# Interface chemistry of a minibinder against an OmpH family protein

The target is a bacterial OmpH family outer membrane protein.

Target sequence: MRKALVGLAVLGLLLTQNSCTRLKEVWEQPAKEIEKLQKENQKLEKEVTDLRNRLAQSEAEGVVNKVLVSLYDLRHALEKYALENNGTYPTATNINDLQTRLRKYLPENFEVEAVYLERIRSQSKGYIMIASVKGREIVVSNLL

Starting binder sequence: MSPLTRAERIAVRFLKRLLRRGRPREEINNALELIAAMRGDEPPPEFESDEEADRWMDALLDA

All structures and effects on binding described here are computed predictions, not measurements.

## The binder's helices and the target's C-terminal region

The first candidate, L34M, has a neutral predicted effect. In the binder's second helix, Leu34 rests against target Arg121, Gln123, Tyr127 and Ile128. Methionine exchanges Tyr127 for target Leu143, while binder Ala37 loses its backbone hydrogen bond to Arg121 and binder Met38 leaves target Ile130. Either large nonpolar side chain seems acceptable, and the starting design remains the current lead.

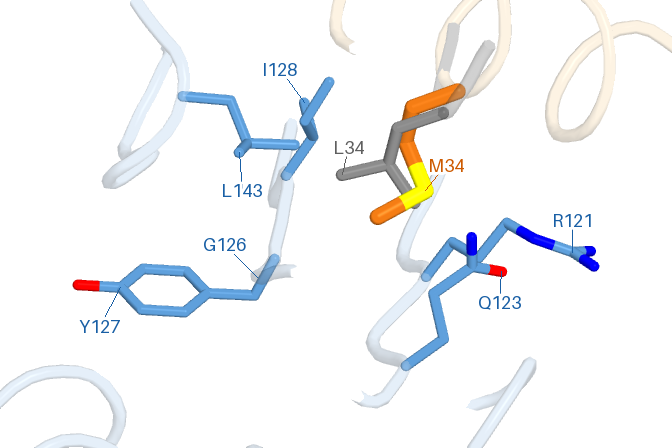
L34M beside target Arg121, Gln123, Tyr127 and Ile128, with the old side chain gray, the new one orange and target residues blue. These views use one predicted model apiece and draw its polar contacts as dashes; the text counts only contacts that most of the models share.

For M57L, the predicted effect is also neutral. Neither residue at this third-helix position makes lasting contact with the target, which probably explains the indifference.

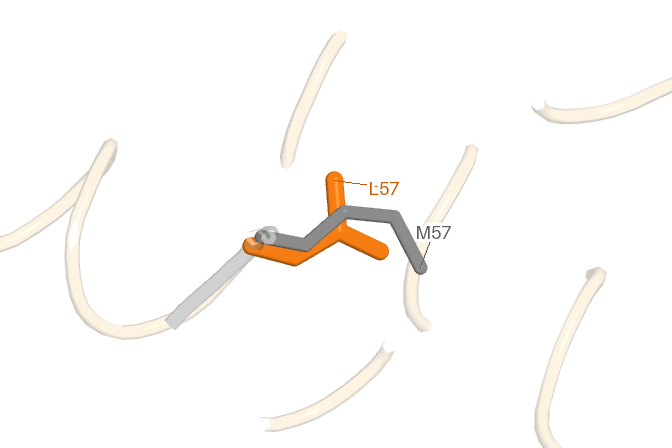
M57L, with no target residue near enough to be drawn.

A31Y has a negative predicted effect. Ala31, in the second helix, lies against target Leu143, but the tyrosine variant cannot be placed reliably on the target. A rigid aromatic ring may be too bulky for this site.

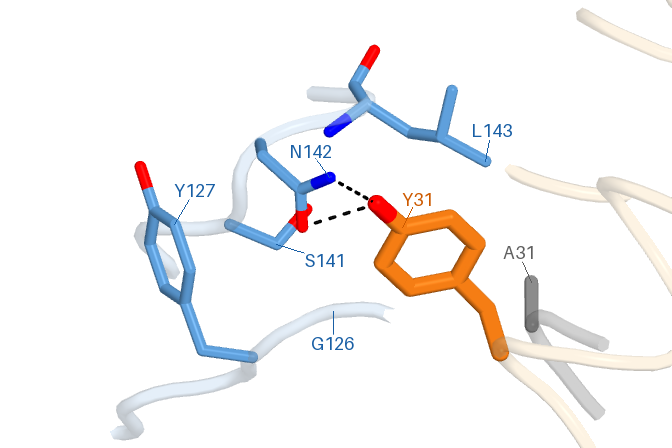
A31Y near target Tyr127, Ser141, Asn142 and Leu143.

With L15K, in the first helix, the predicted effect is negative. Binder Leu15 makes a hydrophobic contact with the target's terminal Leu144, and lysine leaves the binding mode uncertain. A charged group is plausibly a poor partner for that leucine side chain.

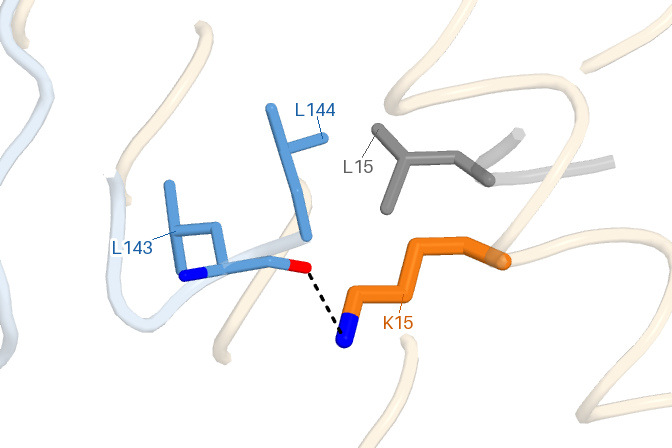
L15K beside target Leu143 and Leu144.

The predicted effect of E8K+A11S is strongly negative. In the current lead's first helix, Glu8 forms a salt bridge with target Arg119 and Ala11 touches target Leu144. The candidate yields no dependable complex. Charge repulsion from lysine and added polarity from serine are both possible causes, and cannot be separated here.

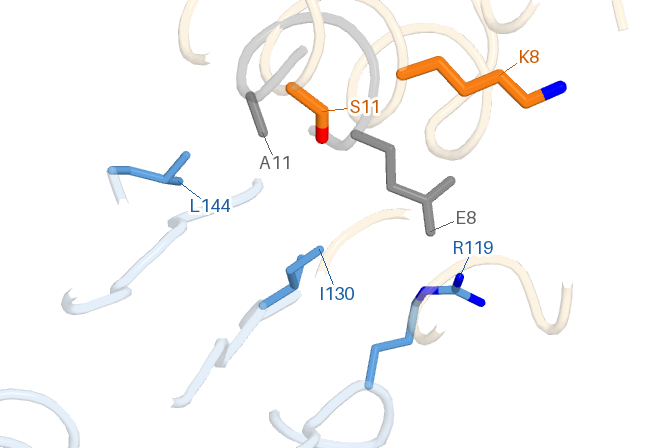
E8K+A11S laid onto the earlier pose, with target Arg119, Ile130 and Leu144.

L15V+R39K gives a negative predicted effect. Valine shortens the side chain facing target Leu144, while lysine preserves the positive charge that binder Arg39 holds near target Arg119. Lost reach is a reasonable guess, but the edits are paired and the new contacts are uncertain.

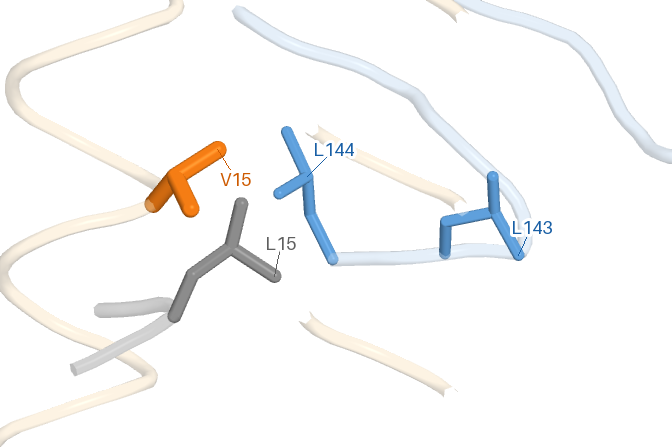
L15V beside target Leu143 and Leu144.

A11G+L15V is likewise negative in its predicted effect. Both edits trim binder side chains that meet target Leu144, and no clear docking arrangement emerges. The leucine may be less well covered, and glycine may also loosen the helix.

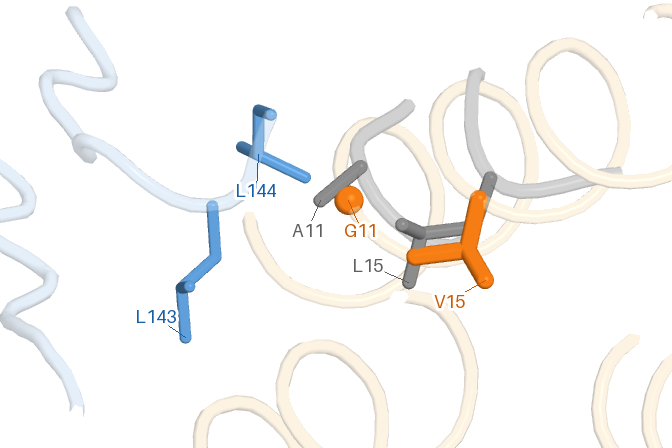
A11G+L15V laid onto the earlier pose, with target Leu143 and Leu144.

A large negative effect is predicted for R6E+M38F. Binder Arg6 only grazes target Glu137, whereas Met38, in the second helix, spreads across target Arg119, Arg121, Ile128 and Ile130. The candidate's placement is unresolved. Glutamate could repel Glu137, or a stiff ring could fail to fit where flexible methionine does.

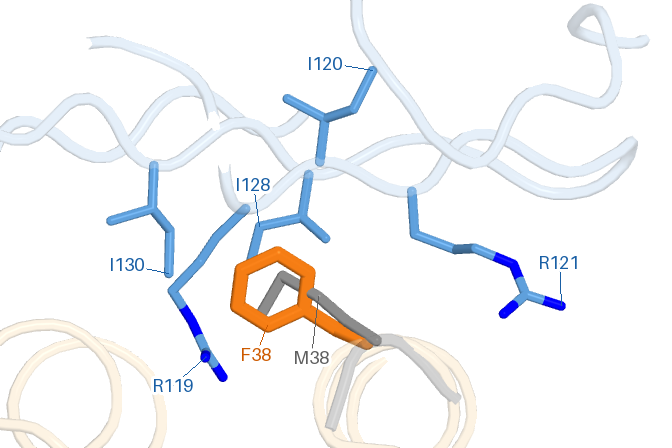
M38F laid onto the earlier pose, with target Arg119, Arg121, Ile128 and Ile130.

For A7Y+F14L, both in the first helix, the predicted effect is negative. Ala7 sits against target Ile130 and Glu137, with a backbone hydrogen bond to the latter, and Phe14 meets target Leu144. Such a close approach may leave little room for tyrosine, although without a trustworthy complex or separate edits this remains conjecture.

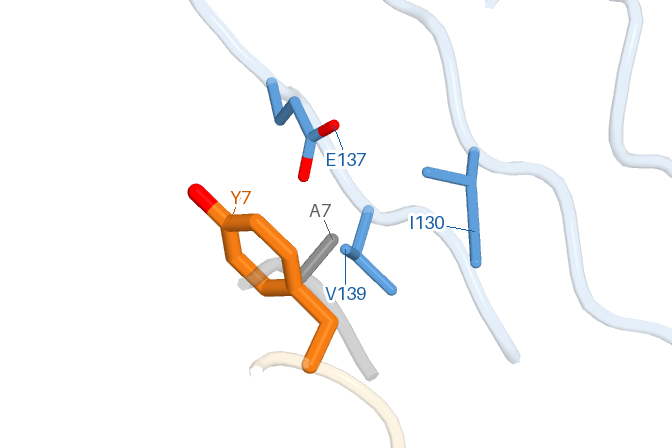
A7Y near target Ile130, Glu137 and Val139.

## The second helix against the target's strands

A31Q has a strongly positive predicted effect and becomes the current lead. Glutamine keeps alanine's contact with target Leu143 and adds hydrogen bonds to target Ser141 and Asn142. Its flexible chain and amide tip appear to reach polar partners that alanine cannot, without tyrosine's bulk. Nearby, binder Leu34 trades target Ile128 for Gly126, and binder Ile35 takes up Ile128. The gain comes even though binder Leu15 parts from target Leu144 and binder Ala37 loses its backbone hydrogen bond to target Arg121.

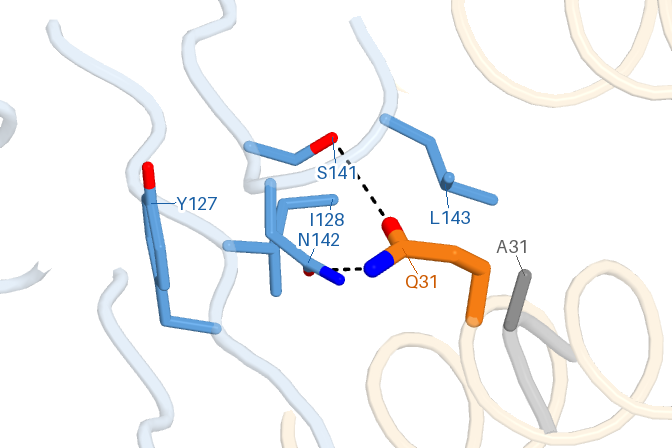
A31Q among target Ile128, Ser141, Asn142 and Leu143.

On this background, the predicted effect of A37L is strongly negative. Binder Ala37 lies against target Arg121, and with leucine the binder finds no well-defined position. The helix probably passes too close to the strand to accommodate a larger, branched side chain.

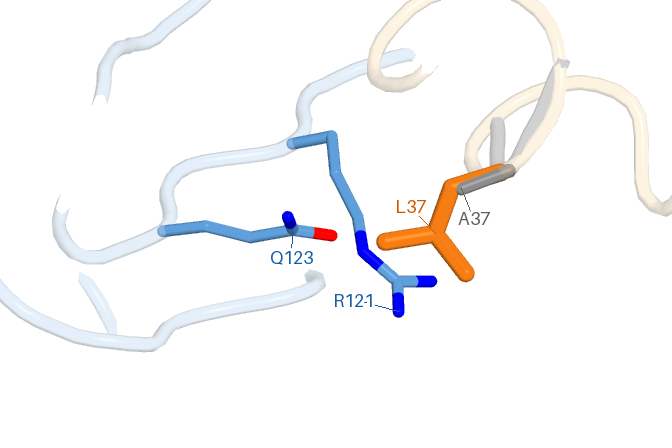
A37L laid onto the earlier pose, with target Arg121 and Gln123.

## Around the target's terminal leucines and Arg119

F14Q brings a positive predicted effect and is carried forward. Binder Phe14 leans on target Leu144, whereas glutamine only brushes it, and binder Leu15 regains its contact with that leucine. Removing the ring may let Leu144 settle against Leu15, since glutamine forms no evident new bond to the target.

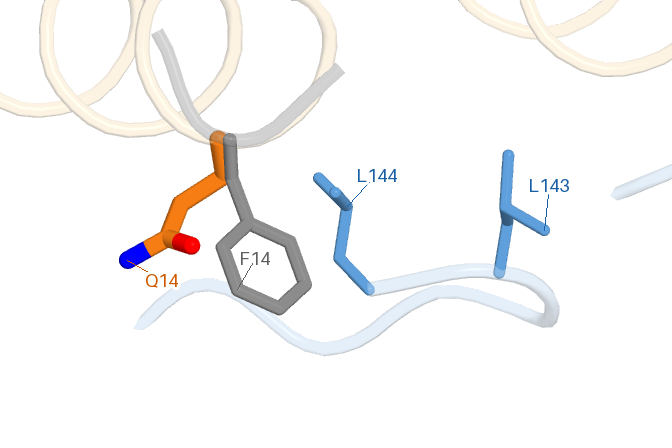
F14Q beside target Leu143 and Leu144.

The predicted effect of R23V+M38A is positive, and both edits join the current lead. In a binder loop, valine retains arginine's contact with target Leu143, offering it a wholly nonpolar partner. Binder Met38, by now touching target Arg119, Ile120 and Ile130, gives way to an alanine that keeps only Arg119. Binder Thr5 gains packing and a hydrogen bond with target Glu118, and binder Arg6 settles against target Glu137, while binder Ala7 loses its Ile130 contact and its backbone bond to Glu137. Less bulk may allow the binder to reseat, but neither edit can be credited alone.

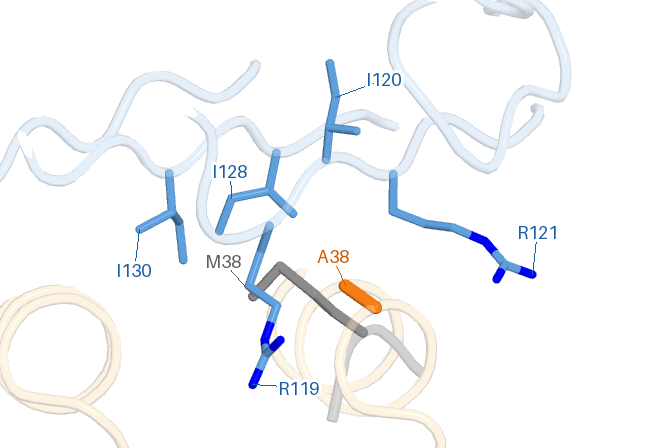
M38A near target Arg119, Ile120 and Ile130.

L15I+I28V is predicted to be neutral and is not kept. Isoleucine preserves leucine's contact with target Leu144, which binder Gln14 and Leu18 now also engage. In the second helix, valine gives up only Ile28's marginal contact with target Leu143. These conservative exchanges apparently leave enough hydrophobic cover in place.

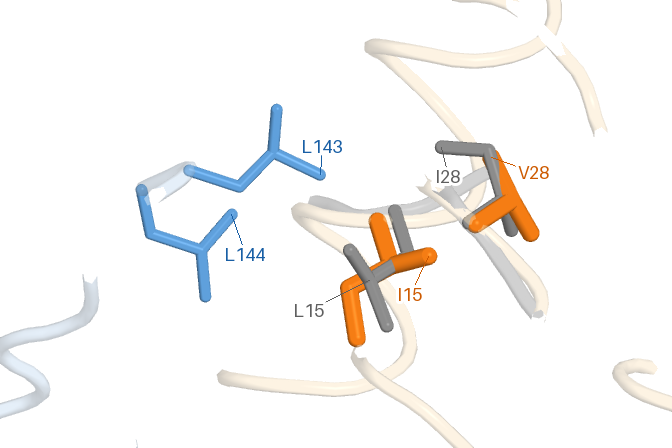
L15I+I28V beside target Leu143 and Leu144.

With Q14M+Q31L, the predicted effect is strongly negative. Binder Met14 engages target Leu144 more fully than glutamine does, and binder Leu18 joins it. Binder Leu31 touches target Ser141 and Leu143 but lacks glutamine's hydrogen bonds to Ser141 and Asn142. Binder Glu8, Val23 and Leu34 also lose packing against target Arg119, Leu143 and Ile128, respectively. Given the result of A31Q, the missing amide at position 31 is the likelier cause, though Q14M may contribute.

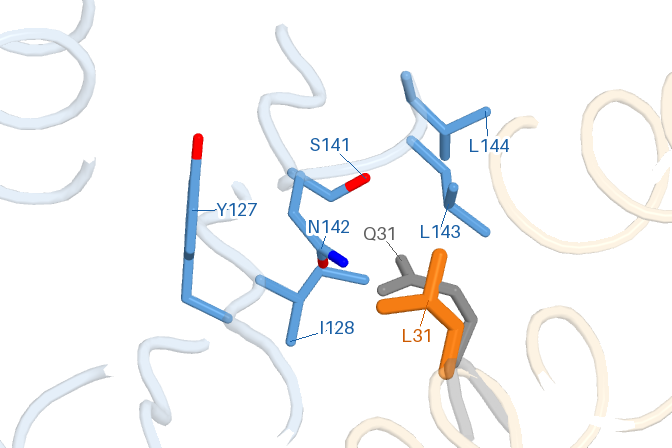
Q31L among target Ser141, Asn142 and Leu143.

## The strands bearing target Glu137 and Ile128

R6Q has a neutral predicted effect, so the current lead keeps arginine. Binder Arg6 both lies against target Glu137 and forms a salt bridge with it, while glutamine retains only the packing. The charge pair therefore seems dispensable.

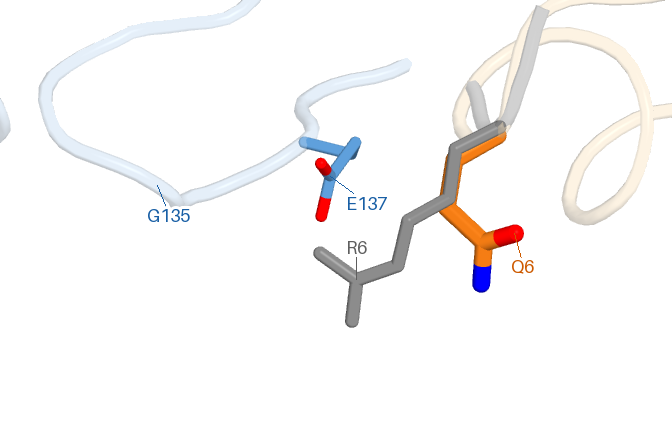
R6Q near target Gly135 and Glu137.

A strongly negative effect is predicted for L15H+I35T. Binder Leu15 and Ile35 meet target Leu144 and Ile128, respectively, and their more polar replacements produce no credible bound arrangement. Two hydrophobic contacts are probably weakened at once, with the share of each unknown.

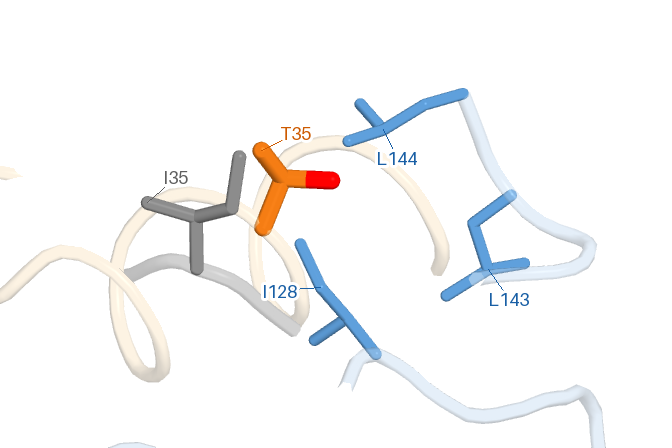
I35T near target Ile128, Leu143 and Leu144.

For L34A, the predicted effect is large and negative. Binder Leu34 spans target Arg121, Gln123, Gly126, Tyr127 and Ile128, whereas alanine holds no persistent contact. The binder shifts on the target, and its Ile10 separates from target Glu137. Together with the tolerance for methionine, this suggests that nonpolar bulk here anchors the second helix.

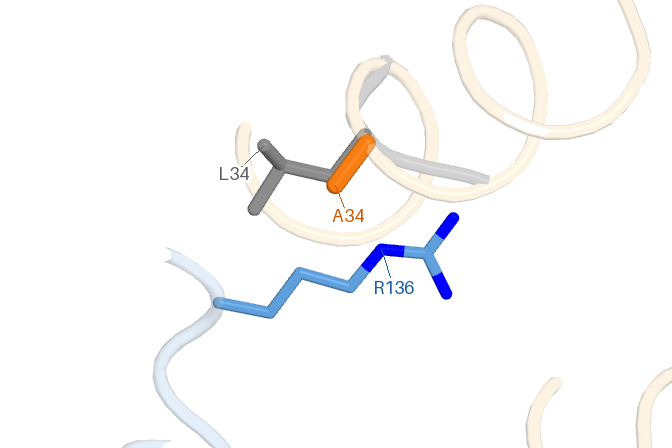
L34A with the old binder laid onto the new pose, showing target Arg136.

## The interface as a whole

The best design carries F14Q+R23V+A31Q+M38A. Its predicted effect relative to the start is strongly positive, and its interface is modelled with confidence.

Final binder sequence: MSPLTRAERIAVRQLKRLLRRGVPREEINNQLELIAAARGDEPPPEFESDEEADRWMDALLDA

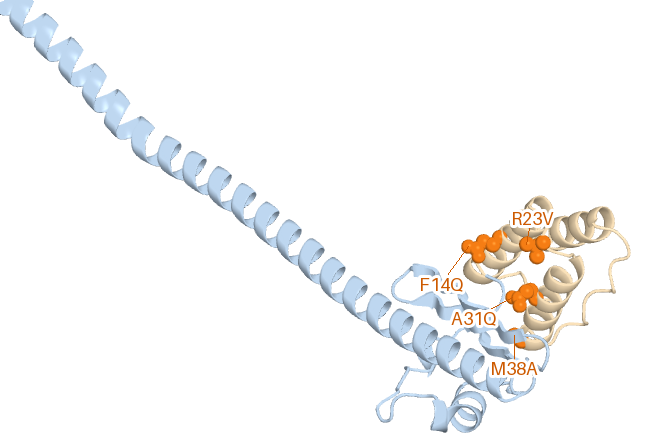
The final complex, with the target pale blue, the binder pale orange and side chains that differ from the start as orange spheres.

The predictions favor a second helix with glutamine at position 31 to hydrogen-bond with target Ser141 and Asn142, a large nonpolar residue such as leucine or methionine at 34 to cover the strands, and a small alanine at 37 against target Arg121. In the first helix, they favor leucine or isoleucine at 15 beside target Leu144, and glutamine over phenylalanine at 14.

Paired edits give less certain support for alanine at binder positions 7, 11 and 38, glutamate at 8 opposite target Arg119, valine at 23 against target Leu143, and isoleucine at 35 against target Ile128. For predicted binding, the changes to avoid are added bulk at 37, truncation at 34, a positive charge at 15, and tyrosine or, probably, leucine in place of the amide at 31.